Client: The target is the KOW domain-containing protein from Stormageddonvirus: MSENLTQQLRDLKEGDTVVYQGRDHKVFRVKGKWIGLIDPERERMFSTNEKGVVQGPVAHFAVPLTEVDLTS

The starting antibody Fv is: VH: EVQLVESGGGLVQPGGSLRLSCAASGFTVYNKMIHWVRQAPGKGLEWVAYIQAQYGDTDYADSVKGRFTISADTSKNTAYLQMNSLRAEDTAVYYCSRFTWGSYDPNDGTYWGQGTLVTVSS VL: DIQMTQSPSSLSASVGDRVTITCRASQAVDVFLAWYQQKPGKAPKLLIYAVSNLESGVPSRFSGSGSGTDFTLTISSLQPEDFATYYCQSLDDKVTFGQGTKVEIK

Folding the sequences together gives this model.
Amino acid sequence: MSENLTQQLRDLKEGDTVVYQGRDHKVFRVKGKWIGLIDPERERMFSTNEKGVVQGPVAHFAVPLTEVDLTS
Amino acid sequence: EVQLVESGGGLVQPGGSLRLSCAASGFTVYNKMIHWVRQAPGKGLEWVAYIQAQYGDTDYADSVKGRFTISADTSKNTAYLQMNSLRAEDTAVYYCSRFTWGSYDPNDGTYWGQGTLVTVSS
Amino acid sequence: DIQMTQSPSSLSASVGDRVTITCRASQAVDVFLAWYQQKPGKAPKLLIYAVSNLESGVPSRFSGSGSGTDFTLTISSLQPEDFATYYCQSLDDKVTFGQGTKVEIK
């Protein structure tokens, strides 16, 4: 019948904001039917050493693109 | 607690039909992508199909396209795999599964059922 | 469609050995690559997601690396419970698994 993956979801790009499970997330990657998200709690865990090199875990979700909502 | 429970496997003749069920608990099937993955005896994992019922979004592996149909009944929180024109090479354990990576939510992760065996033999 | 080829198909190793398994994709998969462990009679278990991230509860002796089309799972010091079959998985329009690598006791 229809491809129910909306064009708006397919146009998401790195840095966009979407809603996943009721909370805002930043888009990290989009590929095919999948989207990588940055968990806002894990974003605050970034740190740099004295040389400016990013250290610490970077949380990257991989969820089906159709499980996110666009921001209202 | 998330669970996926497959049922409906059994012995069937070539050319026959069988319907597998994947009963989900701990989350609502309607807005999640549910997969079927199979494994022939002594062989590797082969993805079969997915459904995302909210959008009516489905896709199939080429090996089953035209013979298998994935569907969902959201009132029963269950996904189905209708398998028609079965062949010997369809003999496998069939898993239903859901894939989510990296979430801190213990109910939002990667899950597999226990599997249900389908044997296609005369 | 993406094809995933693992190497080797099987290997024999002793407890304490460093084990390396590779996965090559027919086209770039970016960060959408995972590694699974499967023991006989059991469903697969997610070990590594997004190339290099450990799933919760997975021992730190497992690590993942790679980029583009070439990816590696490493077990730094093999333990008795690590004798299993390992699969890579890519996510795209479809889901694809490698053919598997069986790790056996020497």
């Amino acid at each position: 019948m229809s491809e129910n993956l909306t064009q708006q979801l397919r146009d998401l790009k790195e840095g966009d904001t979407v809603v996943y499970q009721g909370r805002d997330h930043k888009v990290f990657r989009v590929k095919g039917k999948w989207i990588g998200l940055i968990d806002p709690e894990r974003e605050r865990m970034f740190s740099t050493n004295e040389k400016g090199v990013v250290q610490g875990p970077v949380a990257h979700f991989a969820v089906p693109l159709t499980e996110v909502d666009l921001t209202s | 607690e998330v669970q996926l429970v497959e049922s409906g496997g059994g012995l069937v003749q070539p050319g026959g039909s069988l319907r597998l069920s994947c009963a989900a608990s701990g989350f609502t099937v309607y807005n999640k992508m549910i997969h079927w993955v199979r494994q022939a005896p002594g062989k590797g994992l082969e993805w079969v199909a997915y459904i995302q019922a909210q959008y009516g979004d489905t896709d199939y592996a080429d090996s089953v396209k035209g013979r298998f149909t994935i569907s969902a009944d959201t009132s029963k929180n269950t996904a189905y795999l209708q398998m028609n024109s079965l062949r010997a090479e369809d003999t496998a354990v069939y898993y239903c599964s859901r894939f989510t990576w990296g979430s801190y939510d213990p109910n939002d992760g990667t899950y597999w059922g226990q599997g249900t065996l389908v044997t296609v033999s005369s | 469609d993406i094809q995933m080829t693992q190497s080797p198909s099987s290997l024999s190793a002793s407890v304490g050995d460093r084990v390396t398994i590779t996965c090559r994709a027919s086209q770039a998969v970016d960060v959408f690559l995972a590694w699974y462990q499967q023991k006989p009679g059991k469903a697969p278990k997610l070990l590594i997601y997004a190339v290099s991230n450990l799933e919760s509860g997975v021992p730190s002796r497992f690590s993942g690396s790679g980029s583009g089309t070439d990816f590696t799972l490493t077990i730094s010091s093999l333990q008795p419970e690590d004798f299993a079959t390992y699969y890579c998985q890519s996510l795209d329009d479809k889901v694809t698994f490698g053919q598997g690598t069986k790790v056996e006791i020497k």

Consultant: Every structure and binding effect here is a model's prediction, presumably a reasonable guess but not a measurement.

Client: Numbering sequentially along each chain, with target residues unprefixed, what does H:Y104W do? This CDR-H3 tyrosine touches D39 and hydrogen-bonds to R42.

Consultant: Predicted binding is improved, and this variant becomes the incumbent. Tryptophan still touches both, adds Q21, R23 and F61, and hydrogen-bonds to target H25. Its larger ring probably covers more of this patch.

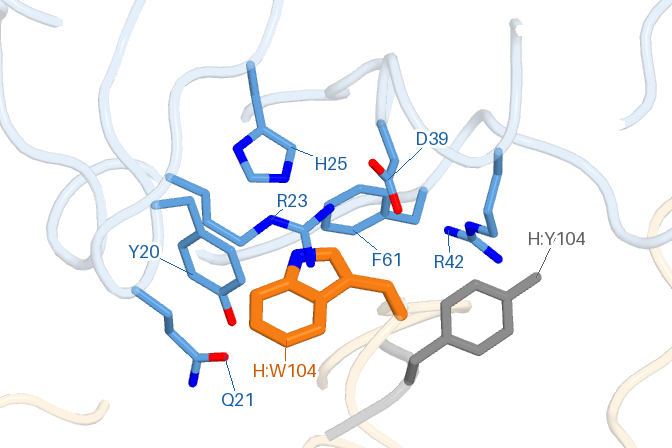
H:Y104W near target Q21, R23, H25, D39, R42 and F61, with the old side chain gray, the new orange and the target blue. The close-ups each come from a single predicted structure, whose polar contacts are dashed; the discussion ignores those that don't recur across predictions.

Client: What about H:H35F, where histidine lies against W34?

Consultant: The model finds it less likely to bind. Phenylalanine still meets W34, but H:M33 no longer does, and other contacts shift. The bigger, nonpolar ring may disturb the arrangement around that tryptophan.

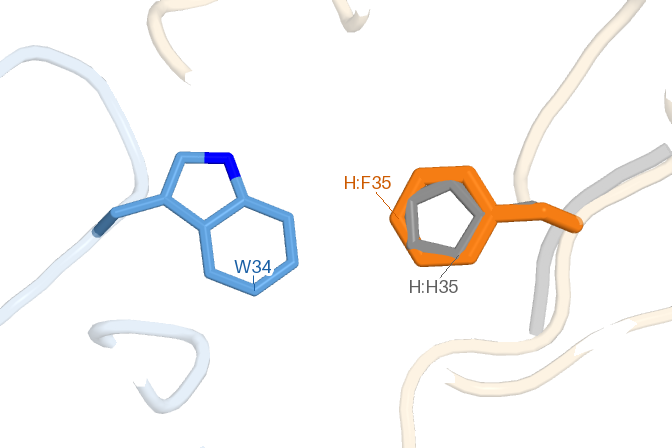
H:H35F with target W34.

Client: L:L91 also touches W34. How does L:L91N fare?

Consultant: It is predicted to be strongly deleterious. The contact survives, but a polar amide is presumably a poorer partner for the indole than leucine.

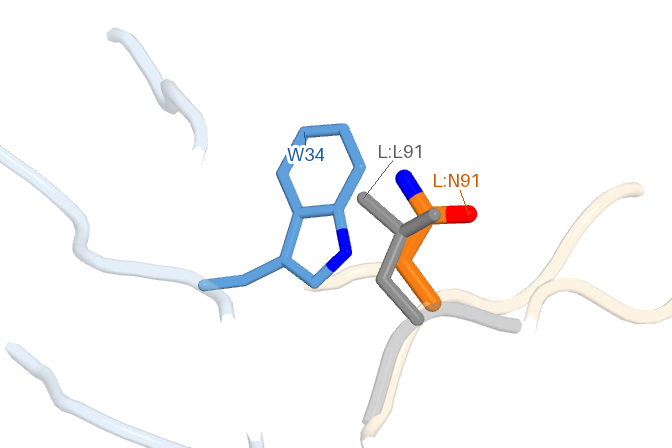
L:L91N with target W34.

Client: And L:F32K? The phenylalanine contacts R29, K31, W34, I35 and A62.

Consultant: Predicted binding is greatly reduced, and the model cannot place the antibody reliably. Losing the ring and adding positive charge near R29 and K31 could both hurt.

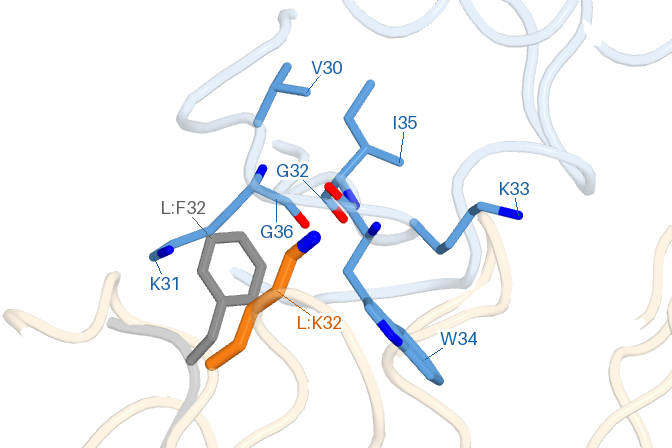
L:F32K, overlaid on the earlier pose, with target K31, W34 and I35.

Client: Consider H:T100N/L:D93Y. The threonine grazes Y20, A62, V63, P64 and E67; the aspartate forms a salt bridge with R10.

Consultant: This variant is much less likely to bind, by the model, and has no dependable pose. Removing the salt bridge may matter, but the mutations' effects cannot be separated.

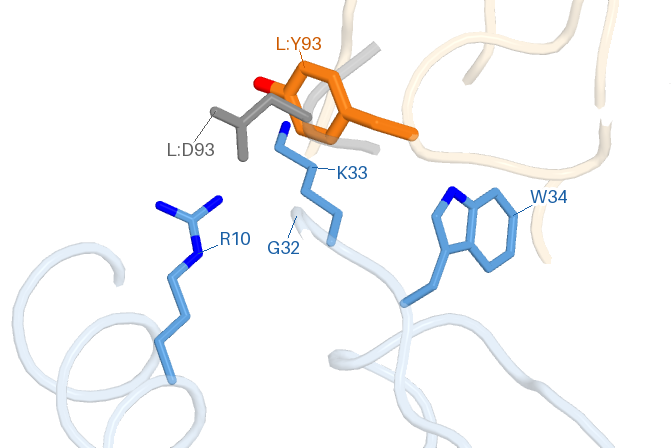
L:D93Y with target R10, K33 and W34.

Client: What of H:Q52K/H:D105F? The glutamine rests against T66, and the aspartate only brushes Q21.

Consultant: The pair is predicted to be beneficial and joins H:Y104W in the incumbent. Lysine hydrogen-bonds to the T66 backbone and reaches acidic E67, while phenylalanine spreads across target Y20, Q21, R23 and H25. Either could explain the gain. Meanwhile, K33 switches its salt bridge from H:D57 to H:D59.

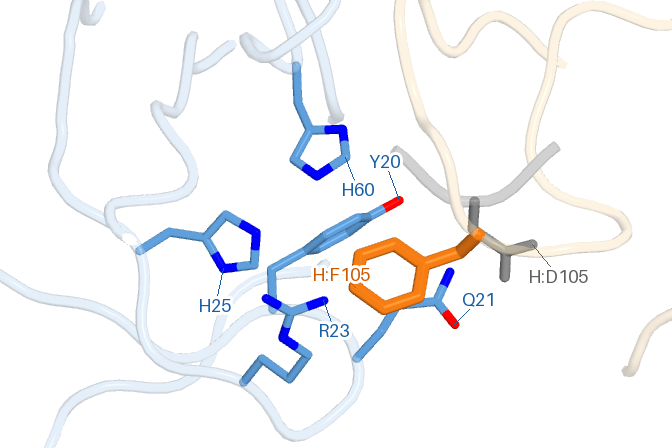
H:D105F with target Y20, Q21, R23 and H25.

Client: Then what happens with H:D59W, which replaces that partner of K33?

Consultant: Predicted binding is sharply reduced, with no trustworthy pose. Tryptophan cannot supply the negative charge, and its bulk may also intrude.

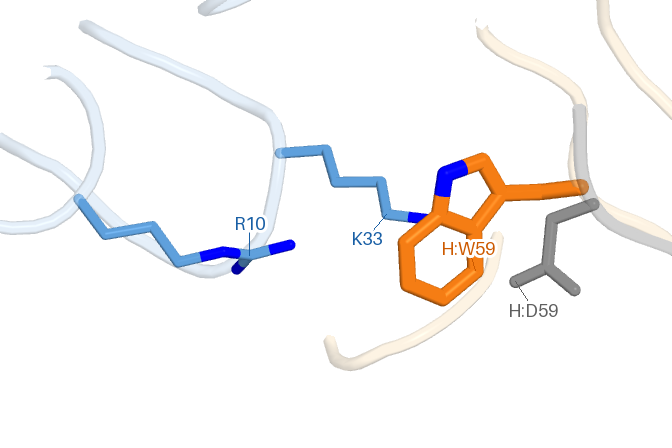
H:D59W, overlaid on the earlier pose, with target R10 and K33.

Client: How about H:F105H, changing the ring against target Y20, Q21, R23 and H25?

Consultant: It is predicted to be deleterious. Histidine keeps Y20 and Q21 and hydrogen-bonds to target H25, but loses R23. Broad nonpolar coverage seems worth more here than that bond.

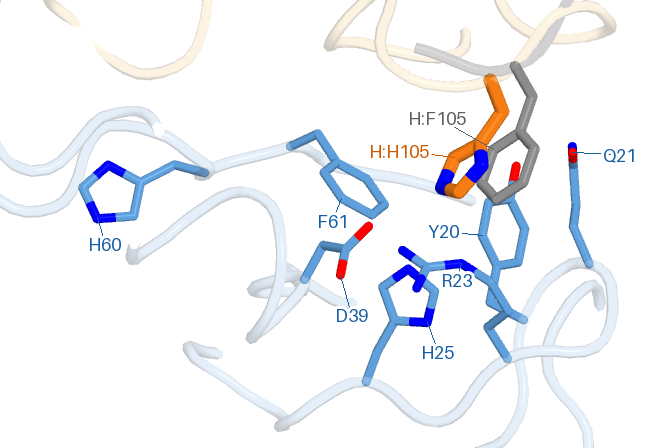
H:F105H with target Y20, Q21, R23 and H25.

Client: H:Y55 contacts target M1, L5 and T66, with a backbone hydrogen bond to M1. What does H:Y55L do?

Consultant: Predicted binding is essentially unchanged, so the incumbent stays. Leucine retains only T66, suggesting that the N-terminal contacts contribute little.

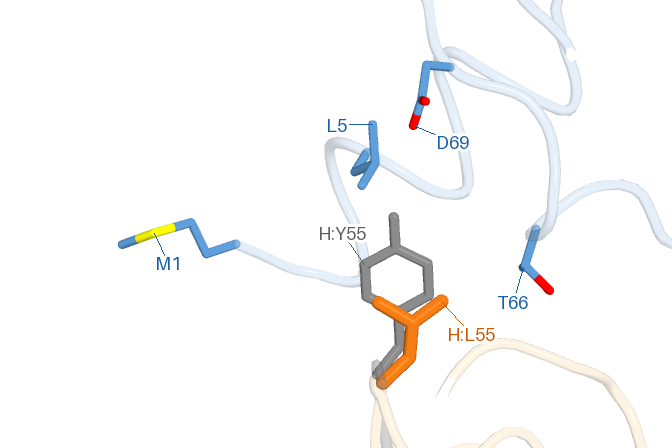
H:Y55L with target M1, L5 and T66.

Client: And H:S103L, where serine hardly reaches Y20?

Consultant: The model rates it far less likely to bind and settles on no reliable pose. Leucine may be too large for this spot in CDR-H3.

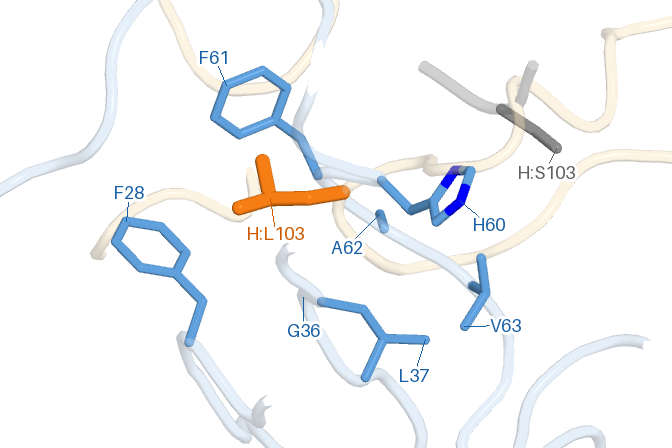
H:S103L, overlaid on the earlier pose, with target F28, H60, F61 and A62.

Client: H:D57 now makes only glancing contact with M1 and T66. What about H:D57Y?

Consultant: That is predicted to be strongly deleterious. Tyrosine touches T66 and hydrogen-bonds to T6 and the S2 backbone, while H:Y55 loses its bond to M1. The new contacts apparently cannot replace the aspartate, whose charge may help near K33.

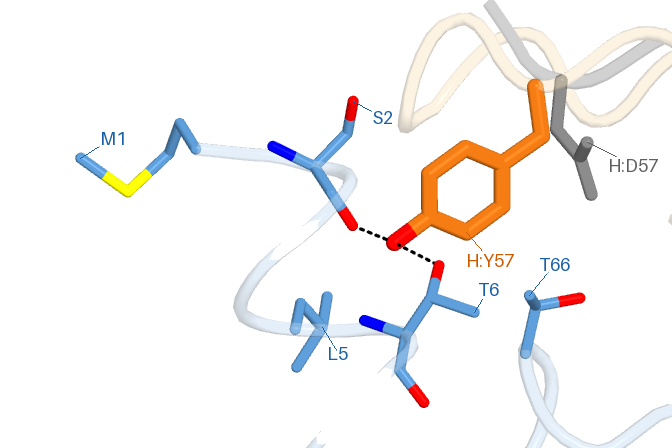
H:D57Y with target M1, S2, T6 and T66.

Client: And H:D57G, at that same lightly touching aspartate?

Consultant: Predicted binding is reduced, though less severely. Glycine makes no consistent contact, and hydrogen bonds from H:Y50 to K33, H:Y55 to M1 and L:A28 to K31 disappear as others form. Both replacements remove the charge, so tyrosine's bulk alone is probably not the explanation.

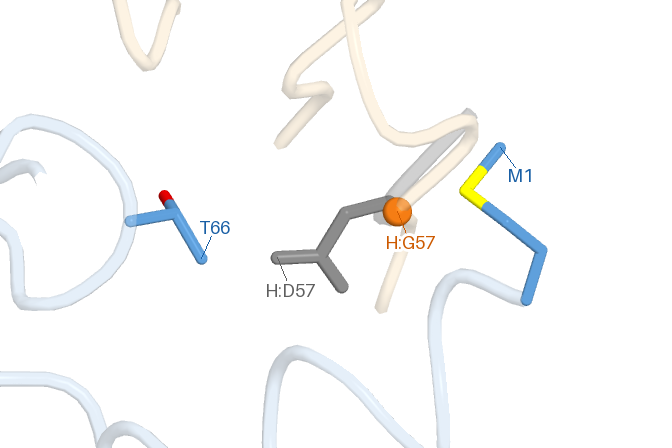
H:D57G with target M1 and T66.

Client: Returning to the serine that grazes Y20, how does H:S103N fare?

Consultant: It is much less likely to bind, by the model. Asparagine finds no lasting partner, and L:D92 loses its bond to the G32 backbone. The contacts explain little, but with leucine also disfavored, this position may need a small residue.

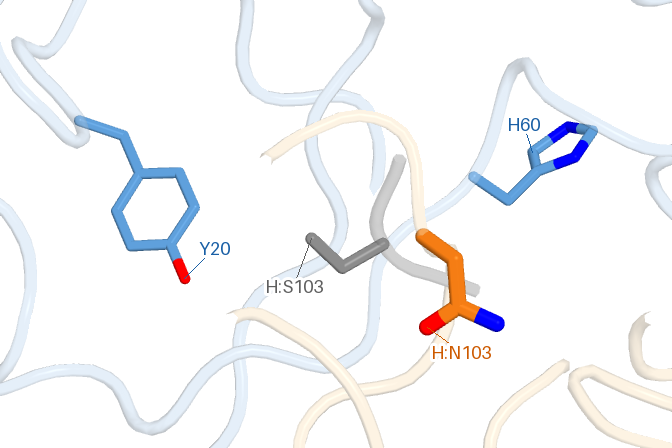
H:S103N with target Y20 and H60.

Client: What about H:F99L, another residue against W34?

Consultant: It is predicted to be neutral, and the incumbent stands. Leucine only skims W34 and A62, so close contact from this position appears dispensable.

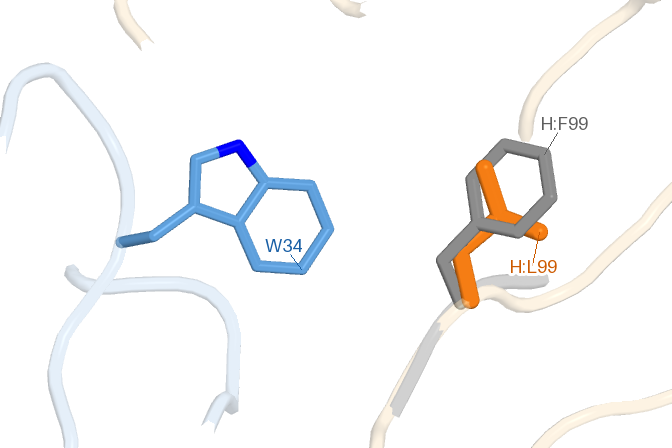
H:F99L with target W34.

Client: And L:F32L, at the ring touching R29, K31, W34, I35 and A62?

Consultant: Predicted binding is heavily reduced, and the pose becomes uncertain. Since uncharged leucine fares poorly as lysine does, the site probably needs the flat aromatic ring.

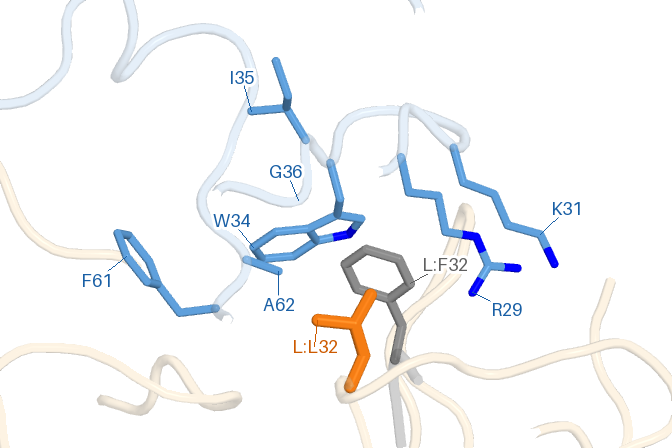
L:F32L with target R29, K31, W34, I35 and A62.

Client: What does H:Y55R do to the tyrosine's place beside target M1, L5 and T66?

Consultant: It is predicted to be highly deleterious. Arginine keeps target L5 and T66, hydrogen-bonds to the T66 and V68 backbones, and forms a salt bridge with D69. Those contacts don't explain the drop. As leucine is tolerated, partly burying a charge may be the cost.

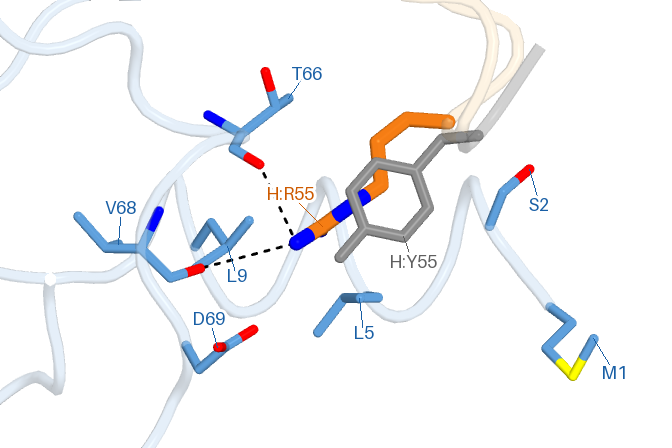
H:Y55R with target L5, T66, V68 and D69.

Client: How about L:A50L? This CDR-L2 alanine has no persistent target contact.

Consultant: The model finds it more likely to bind, making it the incumbent. Leucine reaches target F28, H60, F61 and A62, probably filling space against a largely nonpolar surface. K33 also returns from H:D59 to H:D57.

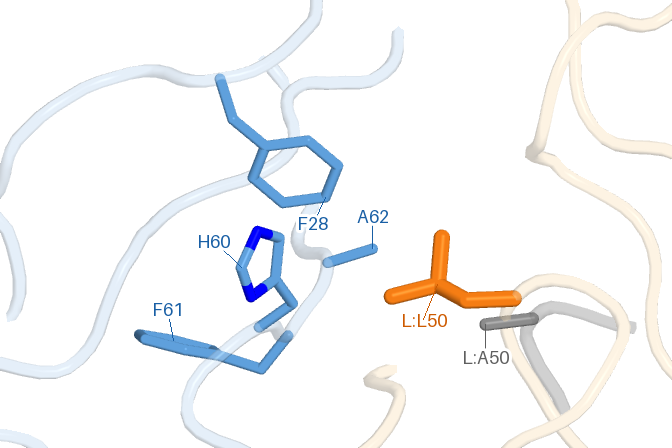
L:A50L with target F28, H60, F61 and A62.

Client: Which design is best overall?

Consultant: The one carrying H:Q52K/H:Y104W/H:D105F/L:A50L. Its predicted binding is greatly improved over the start, and its modelled interface is confident. Its sequence is: VH: EVQLVESGGGLVQPGGSLRLSCAASGFTVYNKMIHWVRQAPGKGLEWVAYIKAQYGDTDYADSVKGRFTISADTSKNTAYLQMNSLRAEDTAVYYCSRFTWGSWFPNDGTYWGQGTLVTVSS VL: DIQMTQSPSSLSASVGDRVTITCRASQAVDVFLAWYQQKPGKAPKLLIYLVSNLESGVPSRFSGSGSGTDFTLTISSLQPEDFATYYCQSLDDKVTFGQGTKVEIK

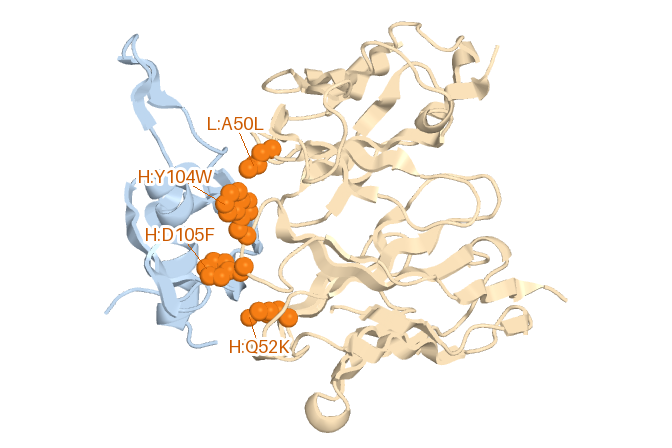
The final complex, with the target pale blue, the binder pale orange and the changed side chains as orange spheres.

Client: So what does this target want from a binder?

Consultant: The predictions favor a close fit around W34, with aromatic L:F32, nonpolar L:L91 and histidine at H:35. They also favor large rings at H:104 and H:105, and leucine at L:50 against the F28 and F61 patch. In the final model, H:W104 has shifted to R42, M45 and P57, while H:F105 covers target Y20, Q21, R23 and H25.

Aspartates suit the target's basic residues: H:D57 and H:D59 near K33 are both worth keeping. L:D30, L:D92 and L:D93 pair with R29, K31 and R10, and H:K52 meets T66 and E67, though none of these four is tested alone.

H:55 and H:99 tolerate leucine. Avoid enlarging H:S103, putting arginine at H:55, or trading the L:F32 ring or the H:D57 and H:D59 charges away. Extra hydrogen bonds and salt bridges do not by themselves mean better predicted binding.